# Minibinder against a Sel1 repeat family protein from Acidobacteriota bacterium

Target: MPRRAAGFKRPLTKGNAKAQDALGYMYYNGEGVPLDYTEAAHWYRQGAEQGDTLAEQGLAYMYVKGQGVEQDDTQAVAWYQKAAEQGDPVAQTSLGYMYAYGSHSR

Starting binder: MKREEKEKFAKINIKAAKELKKTEPDKKRVLTYAGMAIDIAEDIFKDPEWAEKLKKKVKKELE

The two are predicted to dock like this:
Amino acid sequence: MPRRAAGFKRPLTKGNAKAQDALGYMYYNGEGVPLDYTEAAHWYRQGAEQGDTLAEQGLAYMYVKGQGVEQDDTQAVAWYQKAAEQGDPVAQTSLGYMYAYGSHSR
Amino acid sequence: MKREEKEKFAKINIKAAKELKKTEPDKKRVLTYAGMAIDIAEDIFKDPEWAEKLKKKVKKELE
């Protein structure tokens, strides 16, 4: 069983990553803050680098669309793949369609 | 042929959104991520009306 009582050695990585994903979501949608794709990408990247699957998906999508980052399908696939490998069902859906149809969208 | 692909995607996307909601209780966040997947499919199918209808359907399915 995983131990929850590990405490406070490093900032709670999963907790921080989850908060970072939430900030990315807020800036992406203008939820409680003015919409800002640069801030959204920054915060999604922070959470994604810690393995948060929602942040990985958010960042991947921003690479697909060139929102707050330079458009880059290779980076997008890499981040979607990380989320999909962790079992995220929405990321698995996105990745599958990027592989099947990605060459047609451009 | 594209109609069948759209129907298959819609079923998969709704199922995936419901699975995500089991671990992410915030419906608005689930809708954001499901909507991102729909937007990827919309870029492929070139059918923005279909994509918007599907986003509304996913929202109803999560309520």
């Amino acid at each position: 069983m995983p131990r929850r009582a590990a405490g406070f050695k490093r900032p709670l990585t999963k907790g921080n990553a989850k908060a970072q994903d939430a900030l990315g979501y807020m800036y992406y949608n203008g939820e409680g803050v003015p919409l800002d794709y640069t801030e959204a990408a920054h915060w999604y990247r922070q959470g994604a680098e810690q393995g948060d699957t929602l942040a990985e998906q958010g960042l991947a999508y921003m690479y697909v669309k060139g929102q707050g980052v330079e458009q880059d399908d290779t980076q997008a696939v890499a981040w979607y793949q990380k989320a999909a490998e962790q079992g995220d069902p929405v990321a698995q859906t996105s990745l599958g369609y990027m592989y099947a149809y990605g060459s047609h969208s451009r | 042929m594209k109609r069948e692909e759209k129907e298959k995607f819609a079923k998969i996307n709704i199922k995936a959104a419901k699975e995500l909601k089991k671990t992410e209780p915030d419906k608005k966040r689930v809708l954001t991520y499901a909507g991102m997947a729909i937007d990827i499919a919309e870029d492929i199918f070139k059918d923005p009306e279909w994509a918007e209808k599907l986003k509304k359907k996913v929202k109803k399915e999560l309520e």

The structures and outcomes described here are computed predictions, and no binding has been measured.

## Helix 1 opposite target Thr93

The first mutant carries I12E, in helix 1 of the binder, where Ile12 rests against target Thr93. Following this edit, predicted binding to the target is essentially unaltered. The glutamate only grazes target Thr93 and Tyr97, while binder Tyr33 gains a hydrogen bond to target Tyr44. The isoleucine's contact seems to contribute little, and the starting design remains the parent sequence.

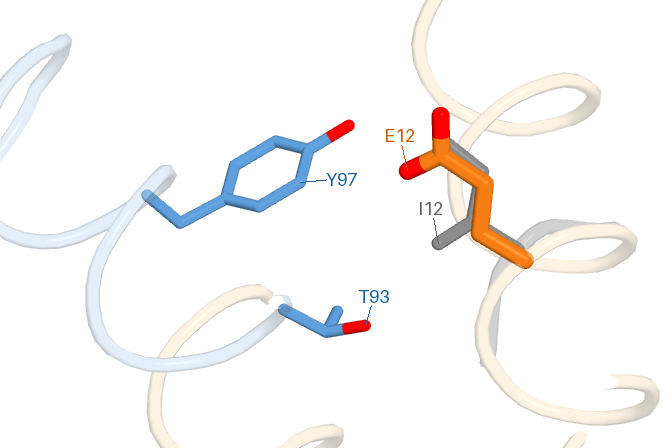
I12E beside target Thr93 and Tyr97, with the old side chain in gray, the new one in orange and target residues in blue. Here and below, any dashes link polar atoms that lie close in one sampled model; the text goes by what most predictions agree on, which may be fewer bonds.

N13L replaces the neighboring asparagine, which has no lasting contact with the target. Seemingly, this mutant's predicted affinity is higher than that of the parent sequence, and the edit is carried forward. Leu13 has no firm contact either, but binder Tyr33 now hydrogen-bonds to target Tyr44 and lies against Gln57. The benefit may be indirect, since leucine favors a helix more than asparagine does.

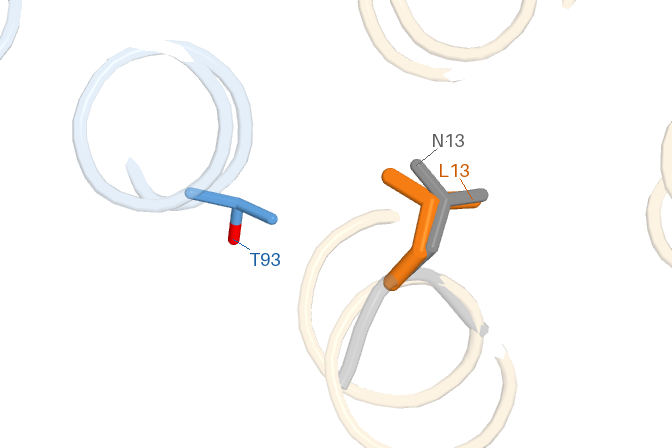
N13L with target Thr93.

## The target's tyrosine-rich face

I40V shortens a helix 2 side chain that nestles among target Tyr61, Tyr80 and Met98. The binder with I40V is expected to bind less avidly than the parent sequence. Valine keeps only Tyr61, and binder Ile12 loses target Thr93. This hydrophobic hollow probably needs the reach of isoleucine, so Ile40 stays.

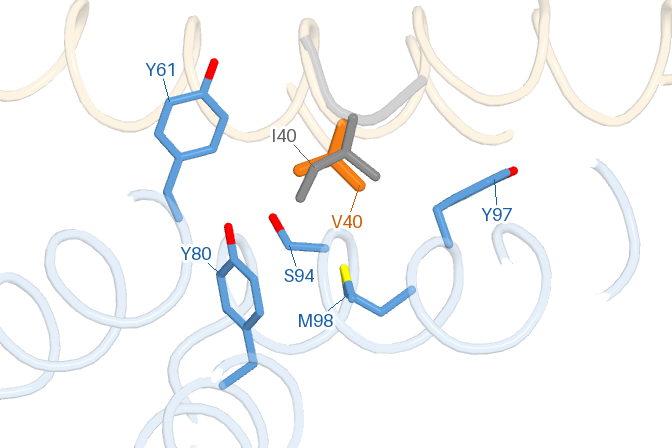
I40V among target Tyr61, Tyr80 and Met98.

A41G removes the methyl group of an alanine that does not engage the target. Following the edit, modelled binding is enhanced, and Gly41 joins the parent sequence. The glycine makes no contact, and binder Phe9 loses its touch on target Thr93. The contacts do not explain the gain, and glycine usually destabilizes a helix.

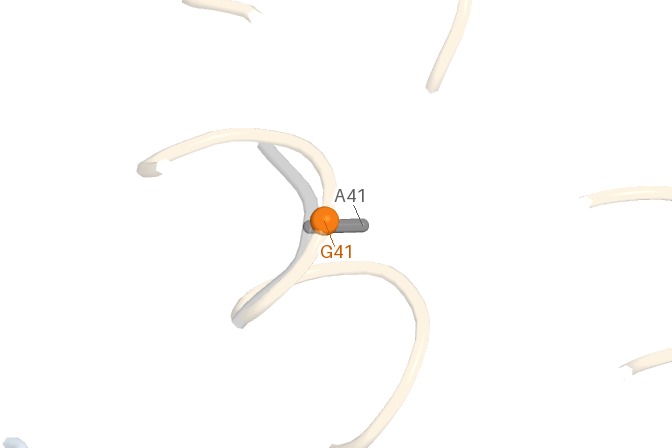
A41G, with no target residue near enough to be drawn.

E5Y changes a helix 1 glutamate that hydrogen-bonds to target Tyr101. The mutant's computed affinity appears lower than that of the parent sequence, and the edit is dropped. The new ring finds no stable partner on the target. A carboxylate is a good acceptor for a tyrosine hydroxyl, and losing that pairing is the likely cost.

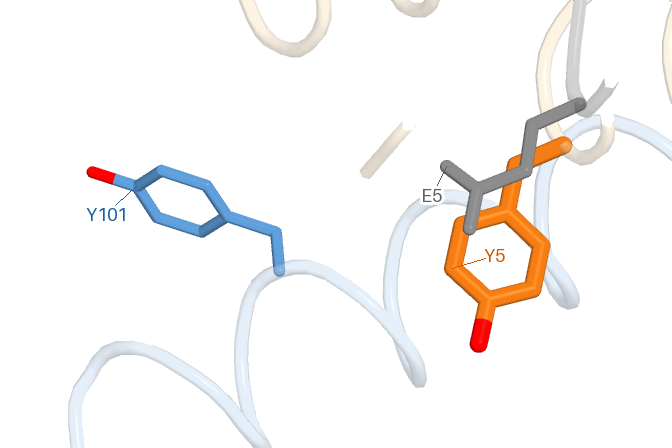
E5Y near target Tyr101.

Y33L alters a helix 2 tyrosine that hydrogen-bonds to target Asp21 and Tyr44 and lies against Tyr44, Leu54 and Gln57. By prediction, the binder with Y33L should bind more avidly than the parent sequence, so the edit is kept. Leucine gives up the hydrogen bonds but retains Leu54 and Gln57, and binder Lys28 settles onto target Tyr25. A smaller nonpolar side chain may let the helix seat better, with no hydroxyl to strip of water.

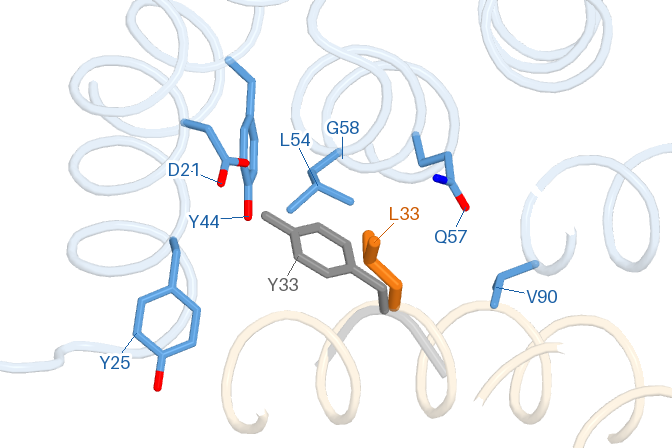
Y33L with target Asp21, Tyr44, Leu54 and Gln57.

F9Y adds a hydroxyl to the helix 1 ring that leans on target Tyr97. Following F9Y, predicted binding is reduced, and Phe9 stays. The tyrosine preserves the contact and adds a hydrogen bond involving the backbone with Tyr97. That bond may not repay the cost of partly burying a polar group.

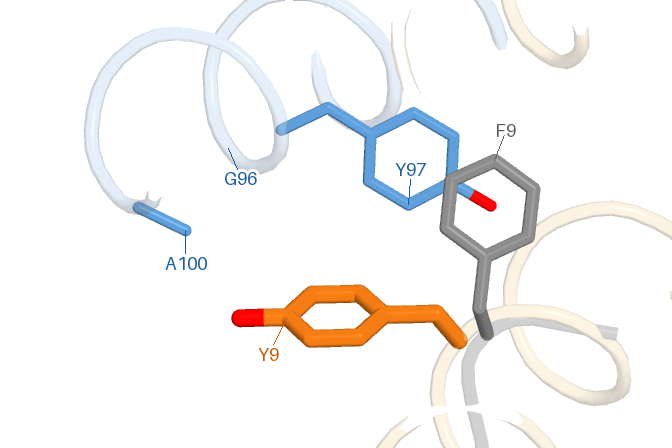
F9Y beside target Gly96, Tyr97 and Ala100.

F45I replaces a binder phenylalanine that just brushes target Tyr97. This mutant seems to have lower modelled affinity than the parent sequence and is set aside. Ile45 has no regular target contact, and the distant hydrogen bond from binder Thr32 to target Asn29 disappears. Since the ring touches so little of the target, its value may lie in supporting the binder's own fold.

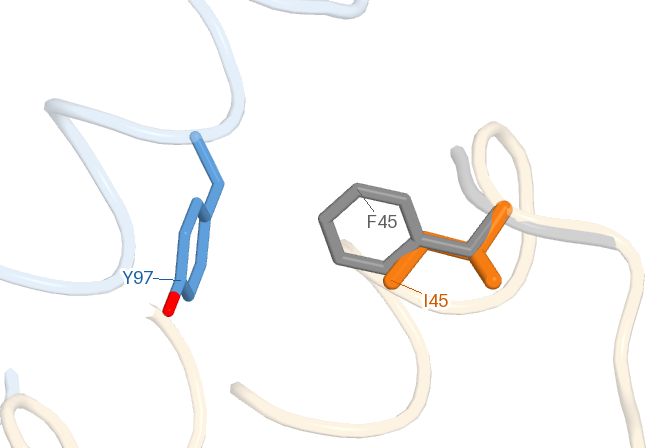
F45I near target Tyr97.

## Around target Pro89 and Val90

L20Y enlarges a helix 1 leucine that contacts target Leu54 and Val90. The binder with L20Y is predicted to bind less avidly than the parent sequence, which keeps its leucine. Tyrosine holds both partners and hydrogen-bonds to target Asp88, but binder Ala16 loses Pro89 and Val90, and contacts shuffle at binder positions 9, 12 and 13. The ring probably displaces helix 1 from its close fit.

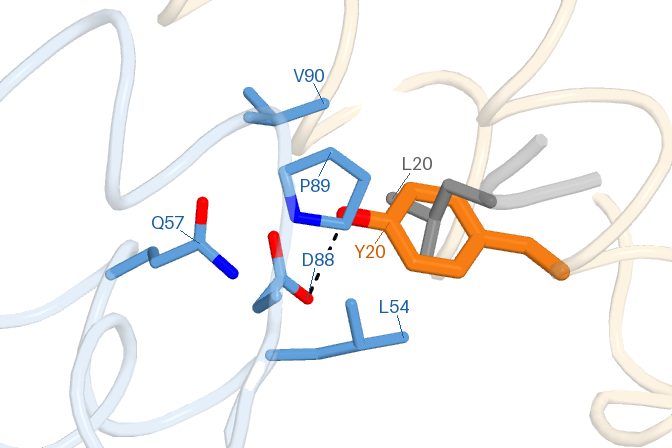
L20Y with target Leu54, Asp88, Pro89 and Val90.

E19D shortens a binder glutamate that lies against target Pro89. Following the edit, computed binding is about the same, and the parent sequence stands. Aspartate keeps both the charge and the proline contact, which suggests that the extra length matters little.

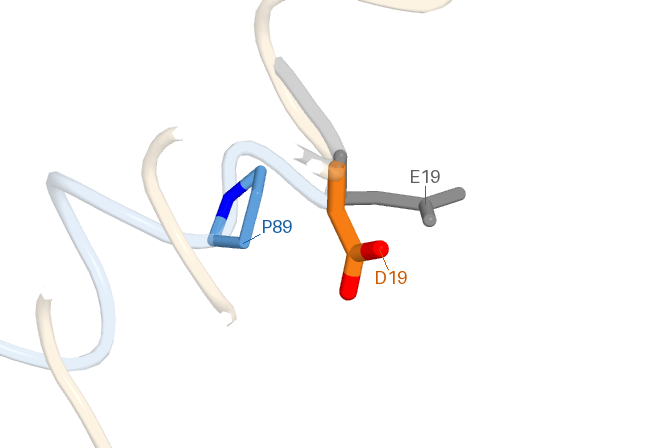
E19D beside target Pro89.

L20I swaps the leucine spanning target Leu54 and Val90 for its isomer. The mutant's predicted affinity is far lower than that of the parent sequence, and it is discarded. Ile20 meets target Asp88, Pro89 and Val90 but loses Leu54. Binder Glu5 and Leu13 pick up target Tyr97 and Val90, respectively, while binder Arg29 leaves target Ala22. Branching next to the backbone probably shifts the helix; together with L20Y, this points to a need for leucine's particular shape.

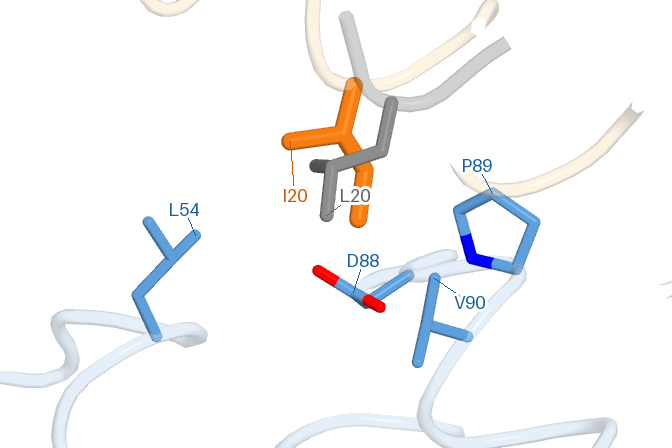
L20I with target Leu54, Asp88, Pro89 and Val90.

## The flanks and middle of the interface

I44V trims a helix 2 isoleucine that sits against target Tyr97 and Tyr101. In the model, the binder with I44V binds less avidly than the parent sequence, so Ile44 is retained. Valine reaches only Tyr101. As at position 40, removing a single carbon seems to leave aromatic surface uncovered.

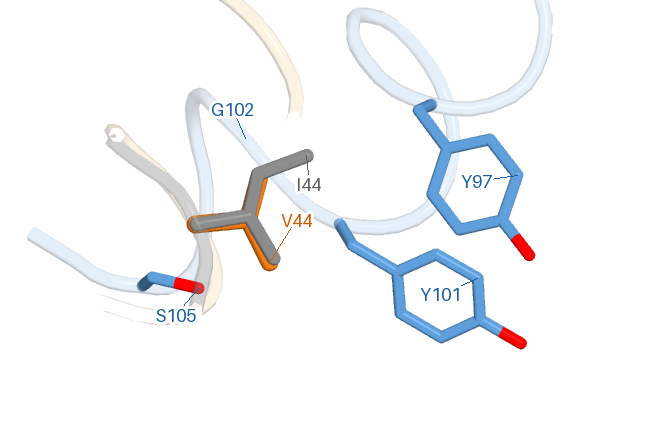
I44V beside target Tyr97 and Tyr101.

R29D reverses the charge of a helix 2 arginine that forms a salt bridge with target Asp21 and runs along Ala22, Tyr25 and Leu54. Following R29D, predicted binding is reduced, and the edit is not kept. Aspartate touches only Leu54. Binder Leu20 gains target Asp88, but binder Glu24 and Thr32 lose target Leu54 and Asn29, respectively. The short acid covers less surface and may also be repelled by Asp21.

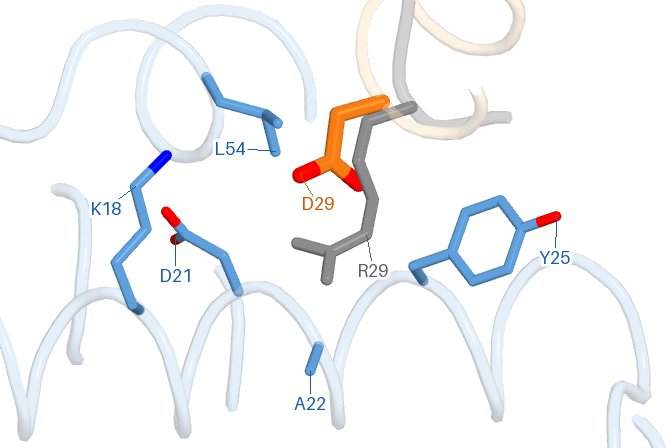
R29D with target Asp21, Ala22, Tyr25 and Leu54.

L13F puts a ring in place of the binder leucine that skims target Val90 and Thr93. Compared with the parent sequence, this mutant's computed affinity is much lower, and Leu13 stays. Phenylalanine presses on target Val90, Thr93, Ser94 and Tyr97, and binder Met36 gains target Tyr44. However, binder Arg29 loses target Ala22 and comes close to the like-charged Lys18. Despite its added contacts, the ring probably wedges the binder out of position.

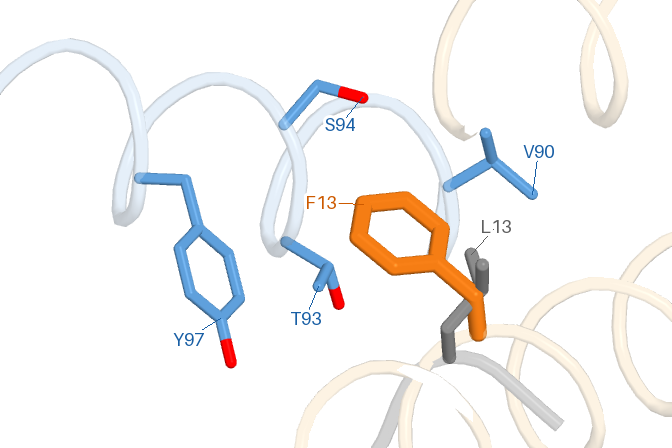
L13F against target Val90, Thr93, Ser94 and Tyr97.

## The edge at target Tyr25

R29F gives an uncharged ring to the binder position that pairs with target Asp21 and covers Ala22, Tyr25 and Leu54. The binder with R29F is expected to bind about as avidly as the parent sequence, which keeps its arginine. Phenylalanine loses the salt bridge but preserves the other contacts. Read alongside R29D, this suggests that a large side chain covering the patch can do without a positive charge.

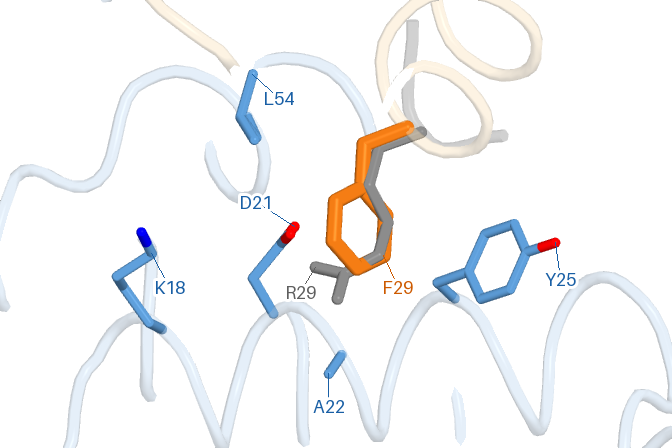
R29F with target Asp21, Ala22, Tyr25 and Leu54.

K28D reverses the charge of a binder lysine that rests on target Tyr25 and forms a salt bridge with Glu31, in a target loop. Following K28D, modelled binding is largely unaltered, and the edit is not adopted. Aspartate keeps Tyr25 and loses the bridge. The ion pair is probably exposed to water, where such pairs tend to add little.

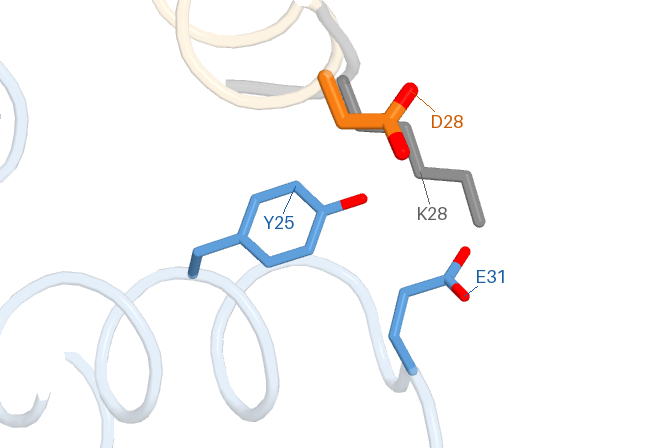
K28D near target Tyr25 and Glu31.

## The target-facing sides of both helices

F9I makes an aliphatic residue of the binder ring that lies on target Tyr97. Its predicted affinity appears lower than that of the parent sequence, so the edit is left out. Ile9 touches target Tyr97 and Tyr101, and binder Ile40 gains Tyr97, but binder Ile12 and Thr32 lose target Thr93 and Asn29, respectively. With tyrosine also faring worse, this position seems to prefer a flat, wholly nonpolar ring.

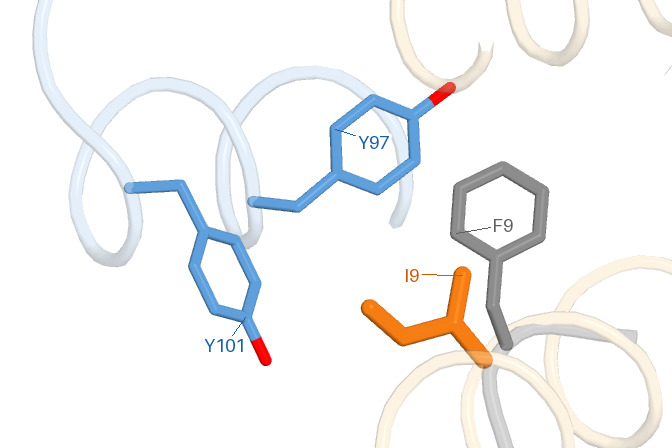
F9I beside target Tyr97 and Tyr101.

A16V enlarges the helix 1 alanine that fits against target Pro89 and Val90. By prediction, the binder with A16V should bind far less avidly than the parent sequence, and Ala16 stays. Valine keeps both contacts, and binder Arg29 gains a salt bridge to target Asp52. Yet binder Glu19, Leu20 and Ile40 lose target Pro89, Val90 and Met98, respectively. The added bulk likely props the binder away where the backbones come close.

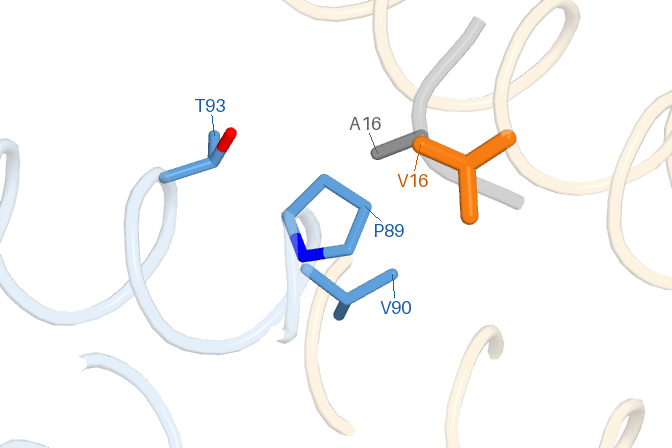
A16V against target Pro89, Val90 and Thr93.

T32E changes a helix 2 threonine that touches target Tyr25 and hydrogen-bonds to Asn29. Following the edit, predicted binding is roughly unaltered, and the parent sequence is unchanged. Glutamate reproduces both interactions, so the site seems to accept polar side chains of different lengths.

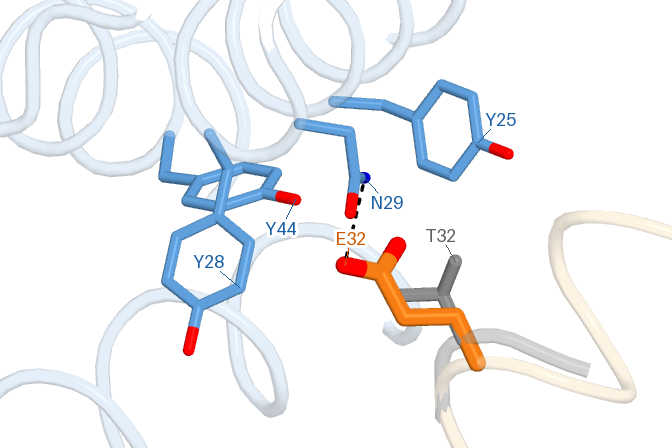
T32E with target Tyr25, Tyr28 and Asn29.

## The whole interface

The best design combines N13L, A41G and Y33L. Its interface is modelled with confidence, and it is predicted to bind far better than the starting binder.

Final binder: MKREEKEKFAKILIKAAKELKKTEPDKKRVLTLAGMAIDIGEDIFKDPEWAEKLKKKVKKELE

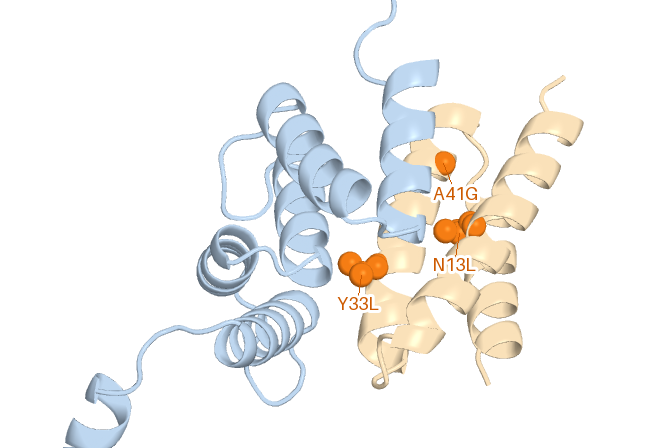
The final complex, with the target in pale blue, the binder in pale orange and the side chains that differ from the start as orange spheres.

The predictions favor nonpolar side chains of closely matched size. On binder helix 1, that means alanine at 16 against target Pro89 and Val90, leucine at 20 across Leu54 and Val90, phenylalanine at 9 on Tyr97, and leucine at 13. On helix 2, it means leucine at 33 against target Leu54 and Gln57, and isoleucine at 40 and 44 against the tyrosines and Met98. Binder Gly41 and Phe45 are also favored, for reasons their contacts leave unclear.

Among the binder's polar positions, the predictions favor keeping Glu5 for target Tyr101, while position 29 takes either arginine or phenylalanine over target Ala22 and Tyr25. Positions 12, 19, 28 and 32 tolerate the acidic replacements tried. Binder Met36 (on target Tyr28, Gly58 and Tyr61), Asp39 (hydrogen-bonded to Tyr61) and Asp43 (paired with Lys65) also carry the interface but are untested.

The changes to avoid are extra bulk at binder positions 13, 16 and 20, branching next to the backbone at 9, 16, 20 and 45, shortening at 40 and 44, and aspartate at 29. In these predictions, an added hydrogen bond or salt bridge does not make up for a disturbed fit.